Minibinder substitutions against a Pseudomonas LuxR-like protein

The target is the transcription factor LuxR-like autoinducer-binding domain-containing protein from Pseudomonas.

Target sequence: MMLETAAARWASAGNLRPLLEGMPKLVHLLGFEFYLFTSPTSQLHSNLGPEELACLDAFASSNPIPGYVETHELPLLWTVDAFLTAPDLWAVLQASGLRHGWVQPSHLEGTHSSLTVLRPRCVISPQELYRKAGFVMWAAQQLHRASLIHHQGSEVSDTCGR

Starting binder sequence: MSFFVILRQLEDYDEEFTEEDMKGYPELDKKFAKVDESEDPDEKIEVAKKFRKFLKYLLREVKKGENEEKFLKFAIKDAQ

This is the structural model for those sequences.
């Protein structure tokens, strides 16, 4: 019941910035602490602190997640297996509390984005993944759609109809 | 071998989840809830195949958008 009301209010915002502002509360209701949304223009949005963001930036070239997102649509569990090619990044993620969750790719109109949900404690069980996957897929698509509309609005502003 | 490793190794598995499969969802829910407790690798593989089909079904339904209210109600009920 509480999640249903929160989801309806969140989705009604419609625009990218209000949707992103509502993400911390939404993922909290799902049992997570953090979200990361990488837009179709590769902009990262999150509720991470500056130290975590700096770490992700420092390891960006070794991060295997963007390559997976480009070619897959099913959830990728946030585990050591996903980061086998980037063990130093994995160690930093673990130390920063970015330990458990999954990446949800989104493919729409020839573009890709991703929504990641994370928490510092409690491993993800198969039951938790399959029960929550549909909601996270839906939320990822809402953010993806809104980011495409936001980008179109920016392009129109650049052409300025004075 | 953990269930999620098996699931990742099946990424080329491309069978469709059908309406008939959806009729069996209550039993699938029970199997998914218990798969971590299984010591039978063949059972884990079979459950992982069905799990993958179900995830693909969810993704297809989200992308269609034809009955978004019904889908969201299902997804919220499952998430709780």
């Amino acid at each position: 019941m509480m999640l249903e009301t929160a989801a309806a209010r969140w989705a009604s915002a419609g625009n990218l910035r209000p949707l992103l502002e509502g993400m911390p509360k939404l993922v909290h209701l799902l049992g997570f602490e953090f979200y990361l949304f990488t837009s179709p223009t590769s902009q990262l949005h999150s509720n991470l602190g500056p130290e975590e963001l700096a770490c992700l930036d420092a390891f960006a070239s070794s991060n295997p997640i963007p390559g997976y997102v480009e070619t897959h649509e099913l959830p990728l569990l946030w585990t050591v297996d996903a980061f086998l090619t980037a063990p130093d990044l994995w160690a930093v993620l673990q130390a920063s509390g970015l330990r458990h969750g999954w990446v949800q790719p989104s493919h729409l109109e020839g573009t890709h984005s991703s929504l990641t949900v994370l928490r510092p404690r409690c491993v993800i069980s198969p039951q938790e993944l399959y029960r929550k996957a549909g909601f996270v897929m839906w939320a990822a698509q809402q953010l993806h759609r809104a980011s495409l509309i936001h980008h179109q609005g920016s392009e129109v502003s650049d052409t300025c109809g004075r | 071998m953990s269930f999620f490793v098996i699931l990742r190794q099946l990424e080329d598995y491309d069978e469709e989840f059908t309406e008939e499969d959806m009729k069996g969802y209550p039993e699938l829910d029970k199997k998914f809830a218990k798969v971590d407790e299984s010591e039978d690798p063949d059972e884990k593989i079979e459950v992982a195949k069905k799990f993958r089909k179900f995830l693909k079904y969810l993704l297809r339904e989200v992308k269609k958008g034809e009955n978004e209210e019904k889908f969201l109600k299902f997804a919220i009920k499952d998430a709780q």

All structures and binding outcomes described here are computed predictions, with nothing measured experimentally.

Could F4V+E11T cost the binder some grip, given that its Phe4 rests against target Leu77, Ile124, Ser125, Pro126 and Leu129, and its Glu11 hydrogen-bonds to target His72? No, the predicted grip stays about as before, and the starting design is kept. Valine reaches only Leu77 and threonine makes no lasting contact. A new hydrogen bond from binder Arg8 to the target's Asp81 backbone may compensate.

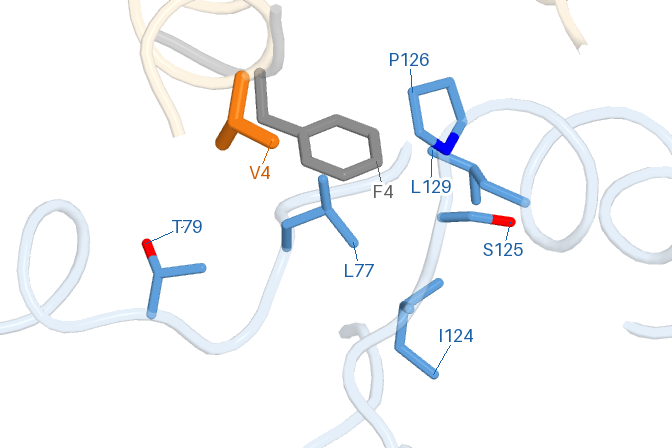
F4V, with the old side chain gray, the new one orange, and target residues including Leu77 and Pro126 blue. Each close-up shows one of several predicted models, with close polar atoms joined by dashes; the text counts only contacts that most of the models share.

How should F51N+K56R compare, when binder Phe51 in helix 3 touches target Pro126, Leu129 and Tyr130, and binder Lys56 meets target Leu74? Binding is likely impaired relative to the start. Arginine keeps the Leu74 contact, but asparagine only grazes the ring's former partners. Lost hydrophobic contact is a plausible cause, though neither substitution is tested alone.

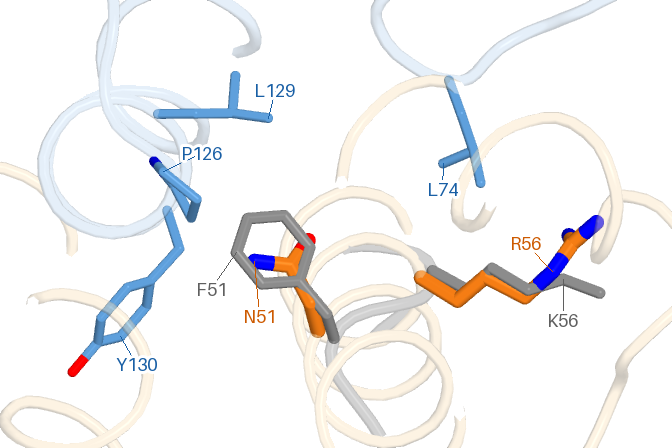
F51N+K56R with target Leu74, Pro126, Leu129 and Tyr130.

Gain, loss or no change from D29T+L55I, where binder Asp29 touches target Tyr130 and forms a salt bridge with Arg131, and binder Leu55 contacts target Pro75 and Met137? A predicted loss. Threonine retains only Tyr130 and isoleucine only Pro75. Both branch close to the backbone, which helices tend to disfavor, but their separate effects are unclear.

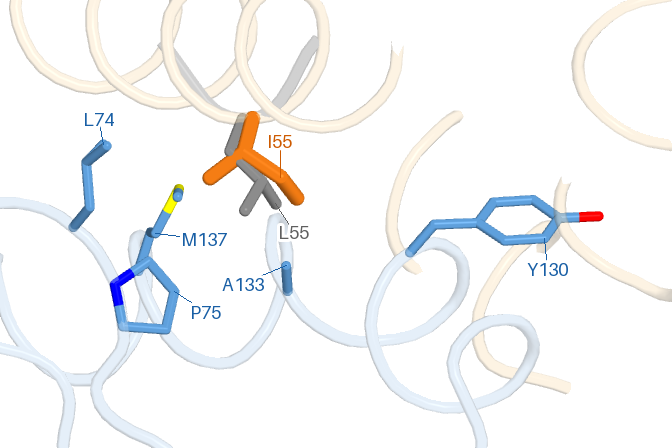
L55I with target Leu74, Pro75 and Met137.

Could D29W alone loosen the hold by replacing that same helix 2 aspartate beside target Tyr130 and Arg131? Yes, the modelled grip loosens. Tryptophan touches both residues and target Gln127 but forms no salt bridge, and binder Ala75 and Ala79 each lose a contact. The bulky ring may suit this partly polar spot poorly.

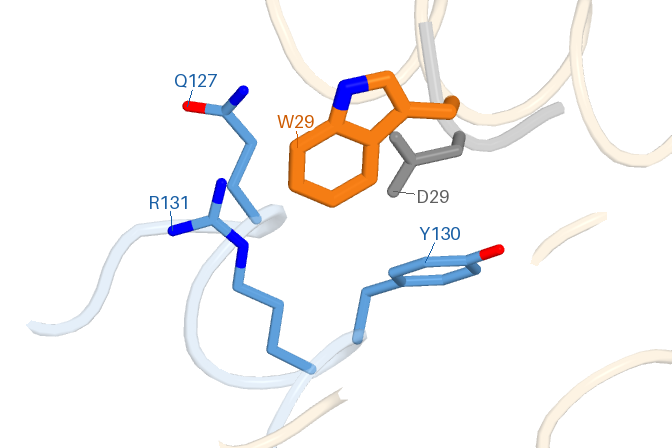
D29W with target Gln127, Tyr130 and Arg131.

What is expected of D78R+A79L in helix 4, where binder Asp78 lies against target Arg131 and binder Ala79 shares a backbone hydrogen bond with it? Binding is likely comparable to the start. The new arginine hydrogen-bonds to target Tyr130, while leucine reaches target Leu3, Leu30 and Lys132 without the backbone bond. Gains and losses may cancel.

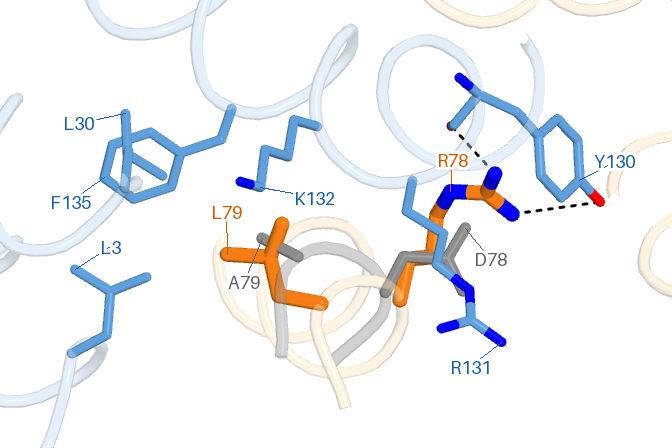
D78R+A79L with target Leu3, Leu30, Tyr130, Arg131 and Lys132.

Gain, loss or no change from D78W, which replaces only the aspartate resting against target Arg131? No real change is predicted. Tryptophan lies against target Tyr130 and Arg131 and hydrogen-bonds to the tyrosine's backbone. The contacts do not explain why these additions bring no benefit.

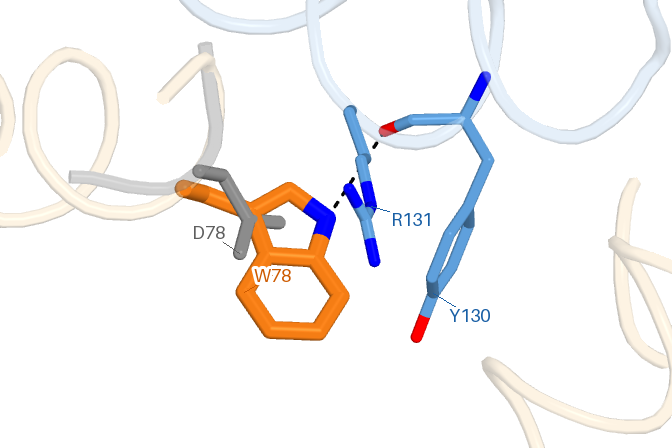
D78W with target Tyr130 and Arg131.

Could L55V+K56F weaken the grip where binder Leu55 meets target Pro75 and Met137, and binder Lys56 meets target Leu74? No, the computed grip is much the same, so the start remains the best design so far. Valine trades Met137 for Leu74, which phenylalanine also touches. This target loop seems to accept several nonpolar shapes.

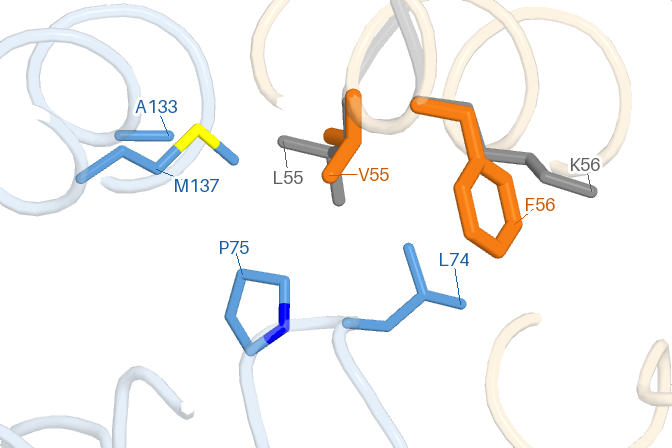
L55V+K56F with target Leu74, Pro75 and Met137.

How should D78Q fare, with an amide replacing the binder's acid beside target Arg131? Binding is likely improved, and this mutant becomes the best design so far. Glutamine still touches Arg131, and binder Glu68 gains a salt bridge to target Arg145. That bridge also appears in mutants that do not improve, so the contacts leave the gain unexplained.

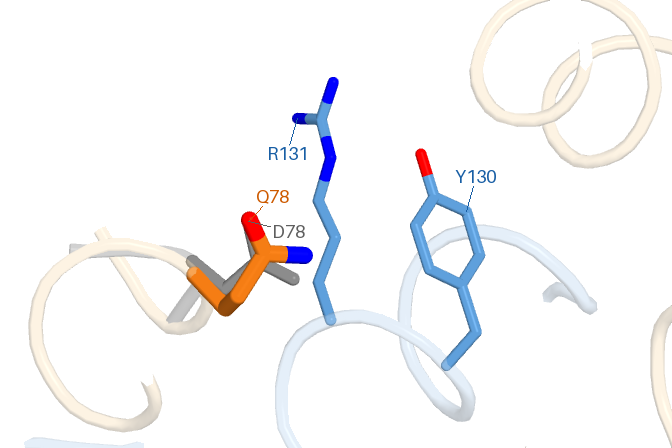
D78Q with target Tyr130 and Arg131.

Gain, loss or no change from adding F4Y+F71G, where binder Phe4 touches target Leu77 and Ile124 through Pro126, and binder Phe71 covers target Gly134? A predicted loss. Tyrosine hydrogen-bonds to the target backbone at Ile124 and Ser125, while the new glycine scarcely reaches target Trp138. Removing a ring and putting flexible glycine in helix 4 may outweigh the new bonds, though the two effects are not separated.

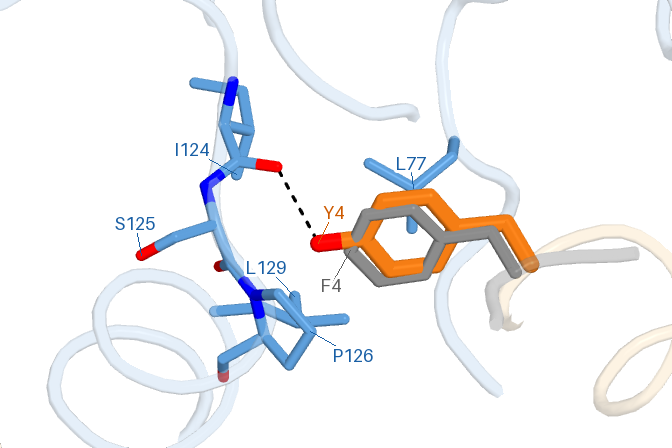
F4Y with target Leu77, Ile124, Ser125 and Pro126.

Could Y25L+Q78K cost some grip, with binder Tyr25 resting on target Tyr130 and binder Gln78 on target Arg131? No, the predicted grip tightens, and both substitutions are carried forward. Binder Leu25 only brushes Tyr130, but Lys78 hydrogen-bonds to it and binder Leu28 comes into contact with it. This new arrangement around the tyrosine may explain the pair's gain, which comes even as binder Asp29 loses its salt bridge.

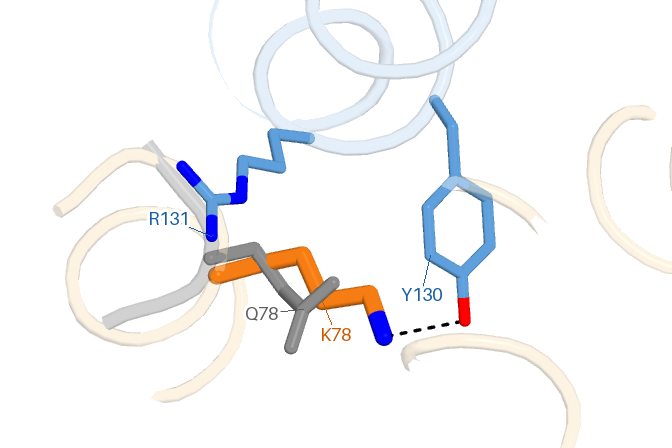
Q78K with target Tyr130 and Arg131.

What is the outlook for E68L+A75K, when binder Glu68 pairs with target Arg145 and binder Ala75 sits against target Gly134 and Phe135? Predicted binding is severely impaired relative to the best design so far. Leucine exchanges the salt bridge for contact with target Trp138, lysine finds no stable partner, and binder Phe71 leaves Gly134. A long, charged side chain probably fits badly in alanine's snug site, although the lost bridge may also matter.

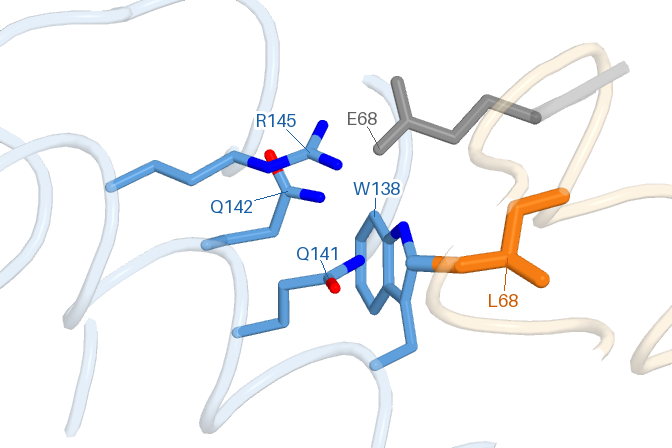
E68L with target Trp138, Gln141, Gln142 and Arg145.

Gain, loss or no change from F54E, which replaces a helix 3 ring lying against target Tyr130? A large predicted loss. Glutamate still touches the tyrosine, but binder Leu28 loses its contact with it, and binder Asp29 and Lys78 lose their hydrogen bonds to it. A charge in place of the aromatic ring probably disrupts the largely nonpolar pocket around Tyr130.

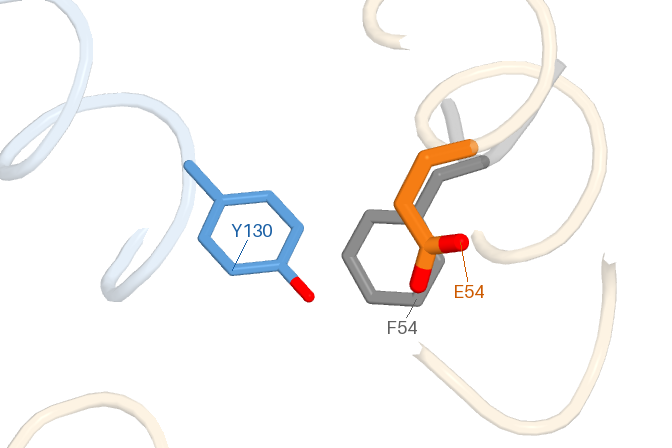
F54E with target Tyr130.

Could G24T+K63R loosen the hold, given that binder Gly24 has no regular target contact and binder Lys63 forms a salt bridge with target Glu73? Yes, the modelled hold loosens. Arginine keeps the bridge and threonine finds no partner, so the direct contacts offer no explanation. Binder Leu28 and Asp29 lose interactions with target Tyr130, which could reflect a shift in helix 2.

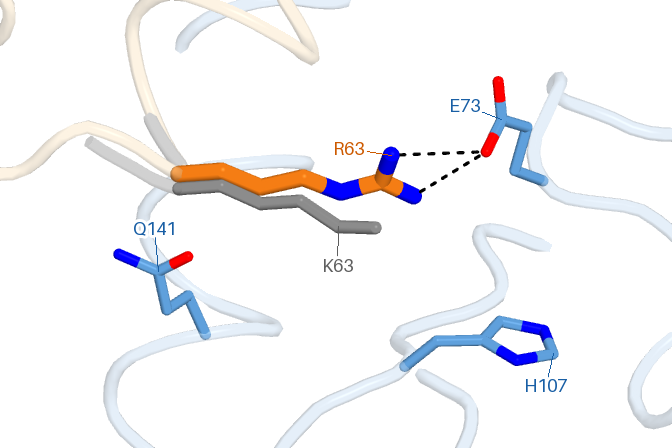
K63R with target Glu73, His107 and Gln141.

How should F4L+A79K compare, when binder Phe4 spans target Leu77, Ile124 through Pro126 and Leu129, and binder Ala79 hydrogen-bonds through its backbone to target Arg131? Binding is likely impaired. Leucine keeps only Leu77, while lysine loses the backbone bond and brings a positive charge close to Arg131. Since valine was tolerated at binder position 4 in an earlier pair, repulsion seems the likelier cause.

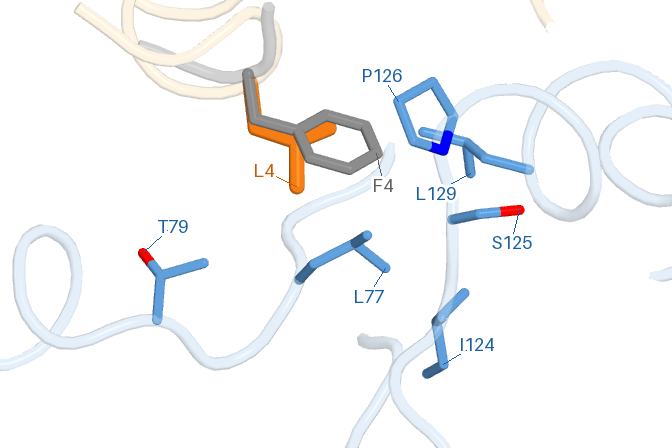
F4L with target Leu77, Ile124, Pro126 and Leu129.

Gain, loss or no change from F32L+F51L, where binder Phe32 touches target Pro126, Gln127 and Tyr130, and binder Phe51 touches target Leu129 and Tyr130? A predicted gain, making this the best design so far. Leu32 keeps the same partners, Leu51 keeps Tyr130, and the backbone of binder Leu25 gains a hydrogen bond to that tyrosine. Together, the smaller but still hydrophobic side chains may let the helices settle better around it.

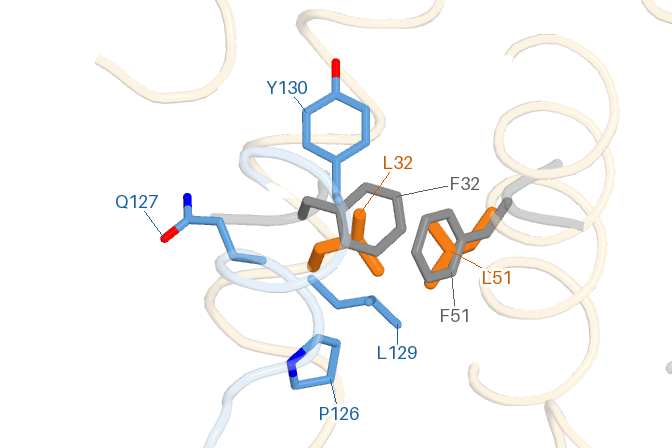
F32L+F51L with target Pro126, Gln127, Leu129 and Tyr130.

Could V5R+Q80V reduce the grip, with binder Val5 against target Asp81 and the binder's terminal Gln80 just grazing target Leu3? No, the expected grip stays about as before, and the pair is not kept. Arginine forms a salt bridge with Asp81, and Val80 remains a marginal contact. The bridge may yield little because water competes for both charges.

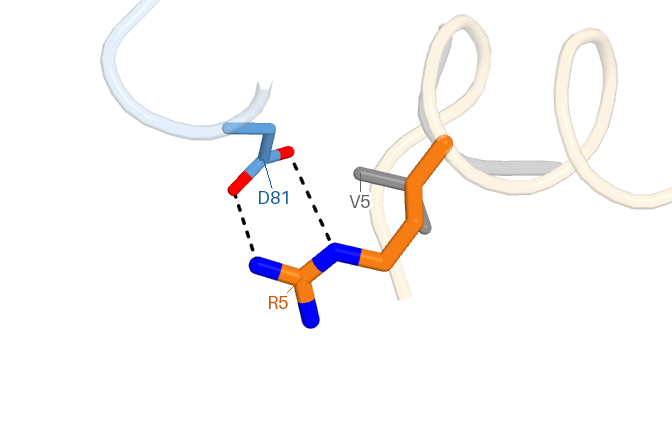
V5R with target Asp81.

What is expected of D29N+K63R, when binder Asp29 hydrogen-bonds to target Gln127, touches Tyr130 and pairs with Arg131, and binder Lys63 pairs with target Glu73? Binding is likely comparable, leaving the best design so far unchanged. Asparagine keeps the same partners, with a hydrogen bond replacing the salt bridge, and arginine still pairs with Glu73. Size and hydrogen bonding may count for more than charge at binder position 29.

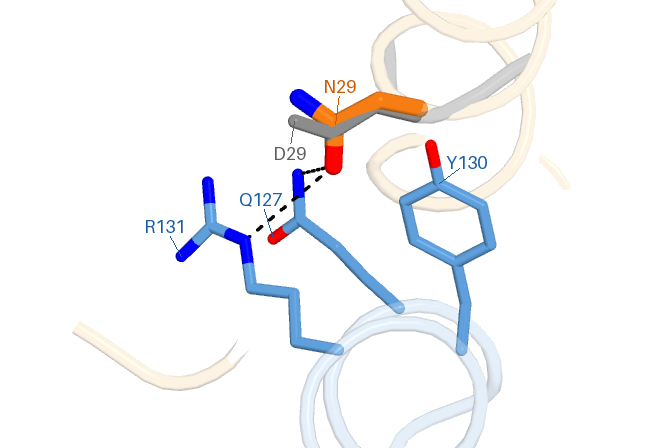
D29N with target Gln127, Tyr130 and Arg131.

Gain, loss or no change from L59A, which shortens a helix 3 leucine touching target Glu73, Leu74 and Met137? No real change is predicted, and leucine is retained. Alanine reaches only Met137, but binder Leu55 takes up contact with Leu74, perhaps making up the difference.

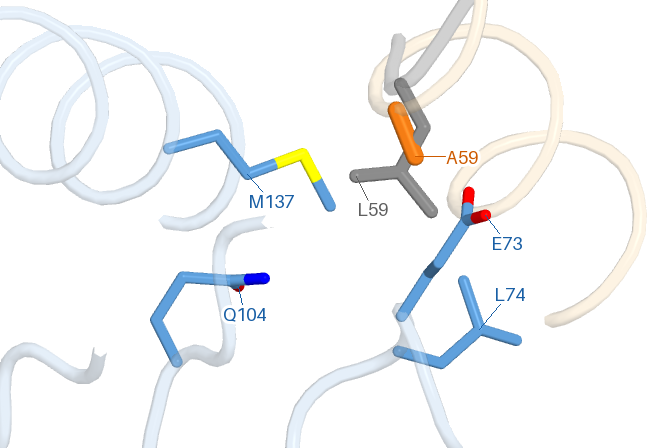
L59A with target Glu73, Leu74 and Met137.

Which design ranks best overall? It carries Y25L+F32L+F51L+D78K relative to the start and is predicted to bind far better.

Final binder sequence: MSFFVILRQLEDYDEEFTEEDMKGLPELDKKLAKVDESEDPDEKIEVAKKLRKFLKYLLREVKKGENEEKFLKFAIKKAQ

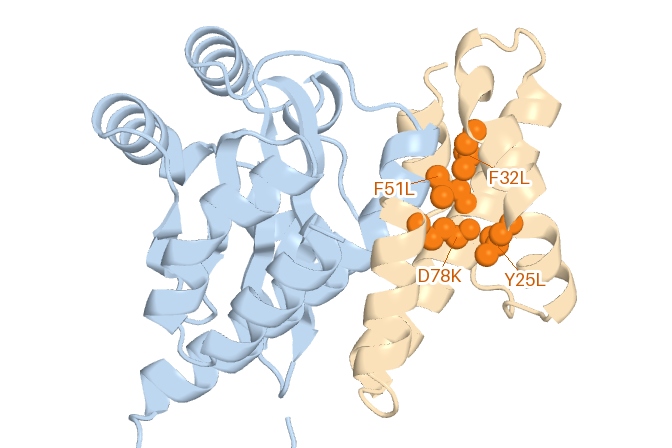
The final complex, with the target pale blue, the binder pale orange, and side chains that differ from the start as orange spheres.

What does this target want from a binder? The predictions favor a mostly hydrophobic pocket around target Tyr130, built from binder Phe54 and leucines 25, 28, 32 and 51. At its rim they favor hydrogen bonding from aspartate or asparagine at binder position 29 and lysine at 78, where glutamine also improves on aspartate. The new leucines and lysine come from paired substitutions, so their individual contributions are uncertain.

Along the target helix from Gly134 to Arg145, the favored design keeps nonpolar binder Leu58, Val62, Phe71, Leu72 and Ile76, a small Ala75, and an acidic Glu68 facing the arginine. Binder positions 5, 11, 59 and 80 look more forgiving. The clearest thing to avoid is an acid at binder position 54, followed by tryptophan at 29. With less certainty, the paired mutants also argue against a small polar residue at 51, threonine at 24, leucine at 68, glycine at 71, and lysine at 75 or 79.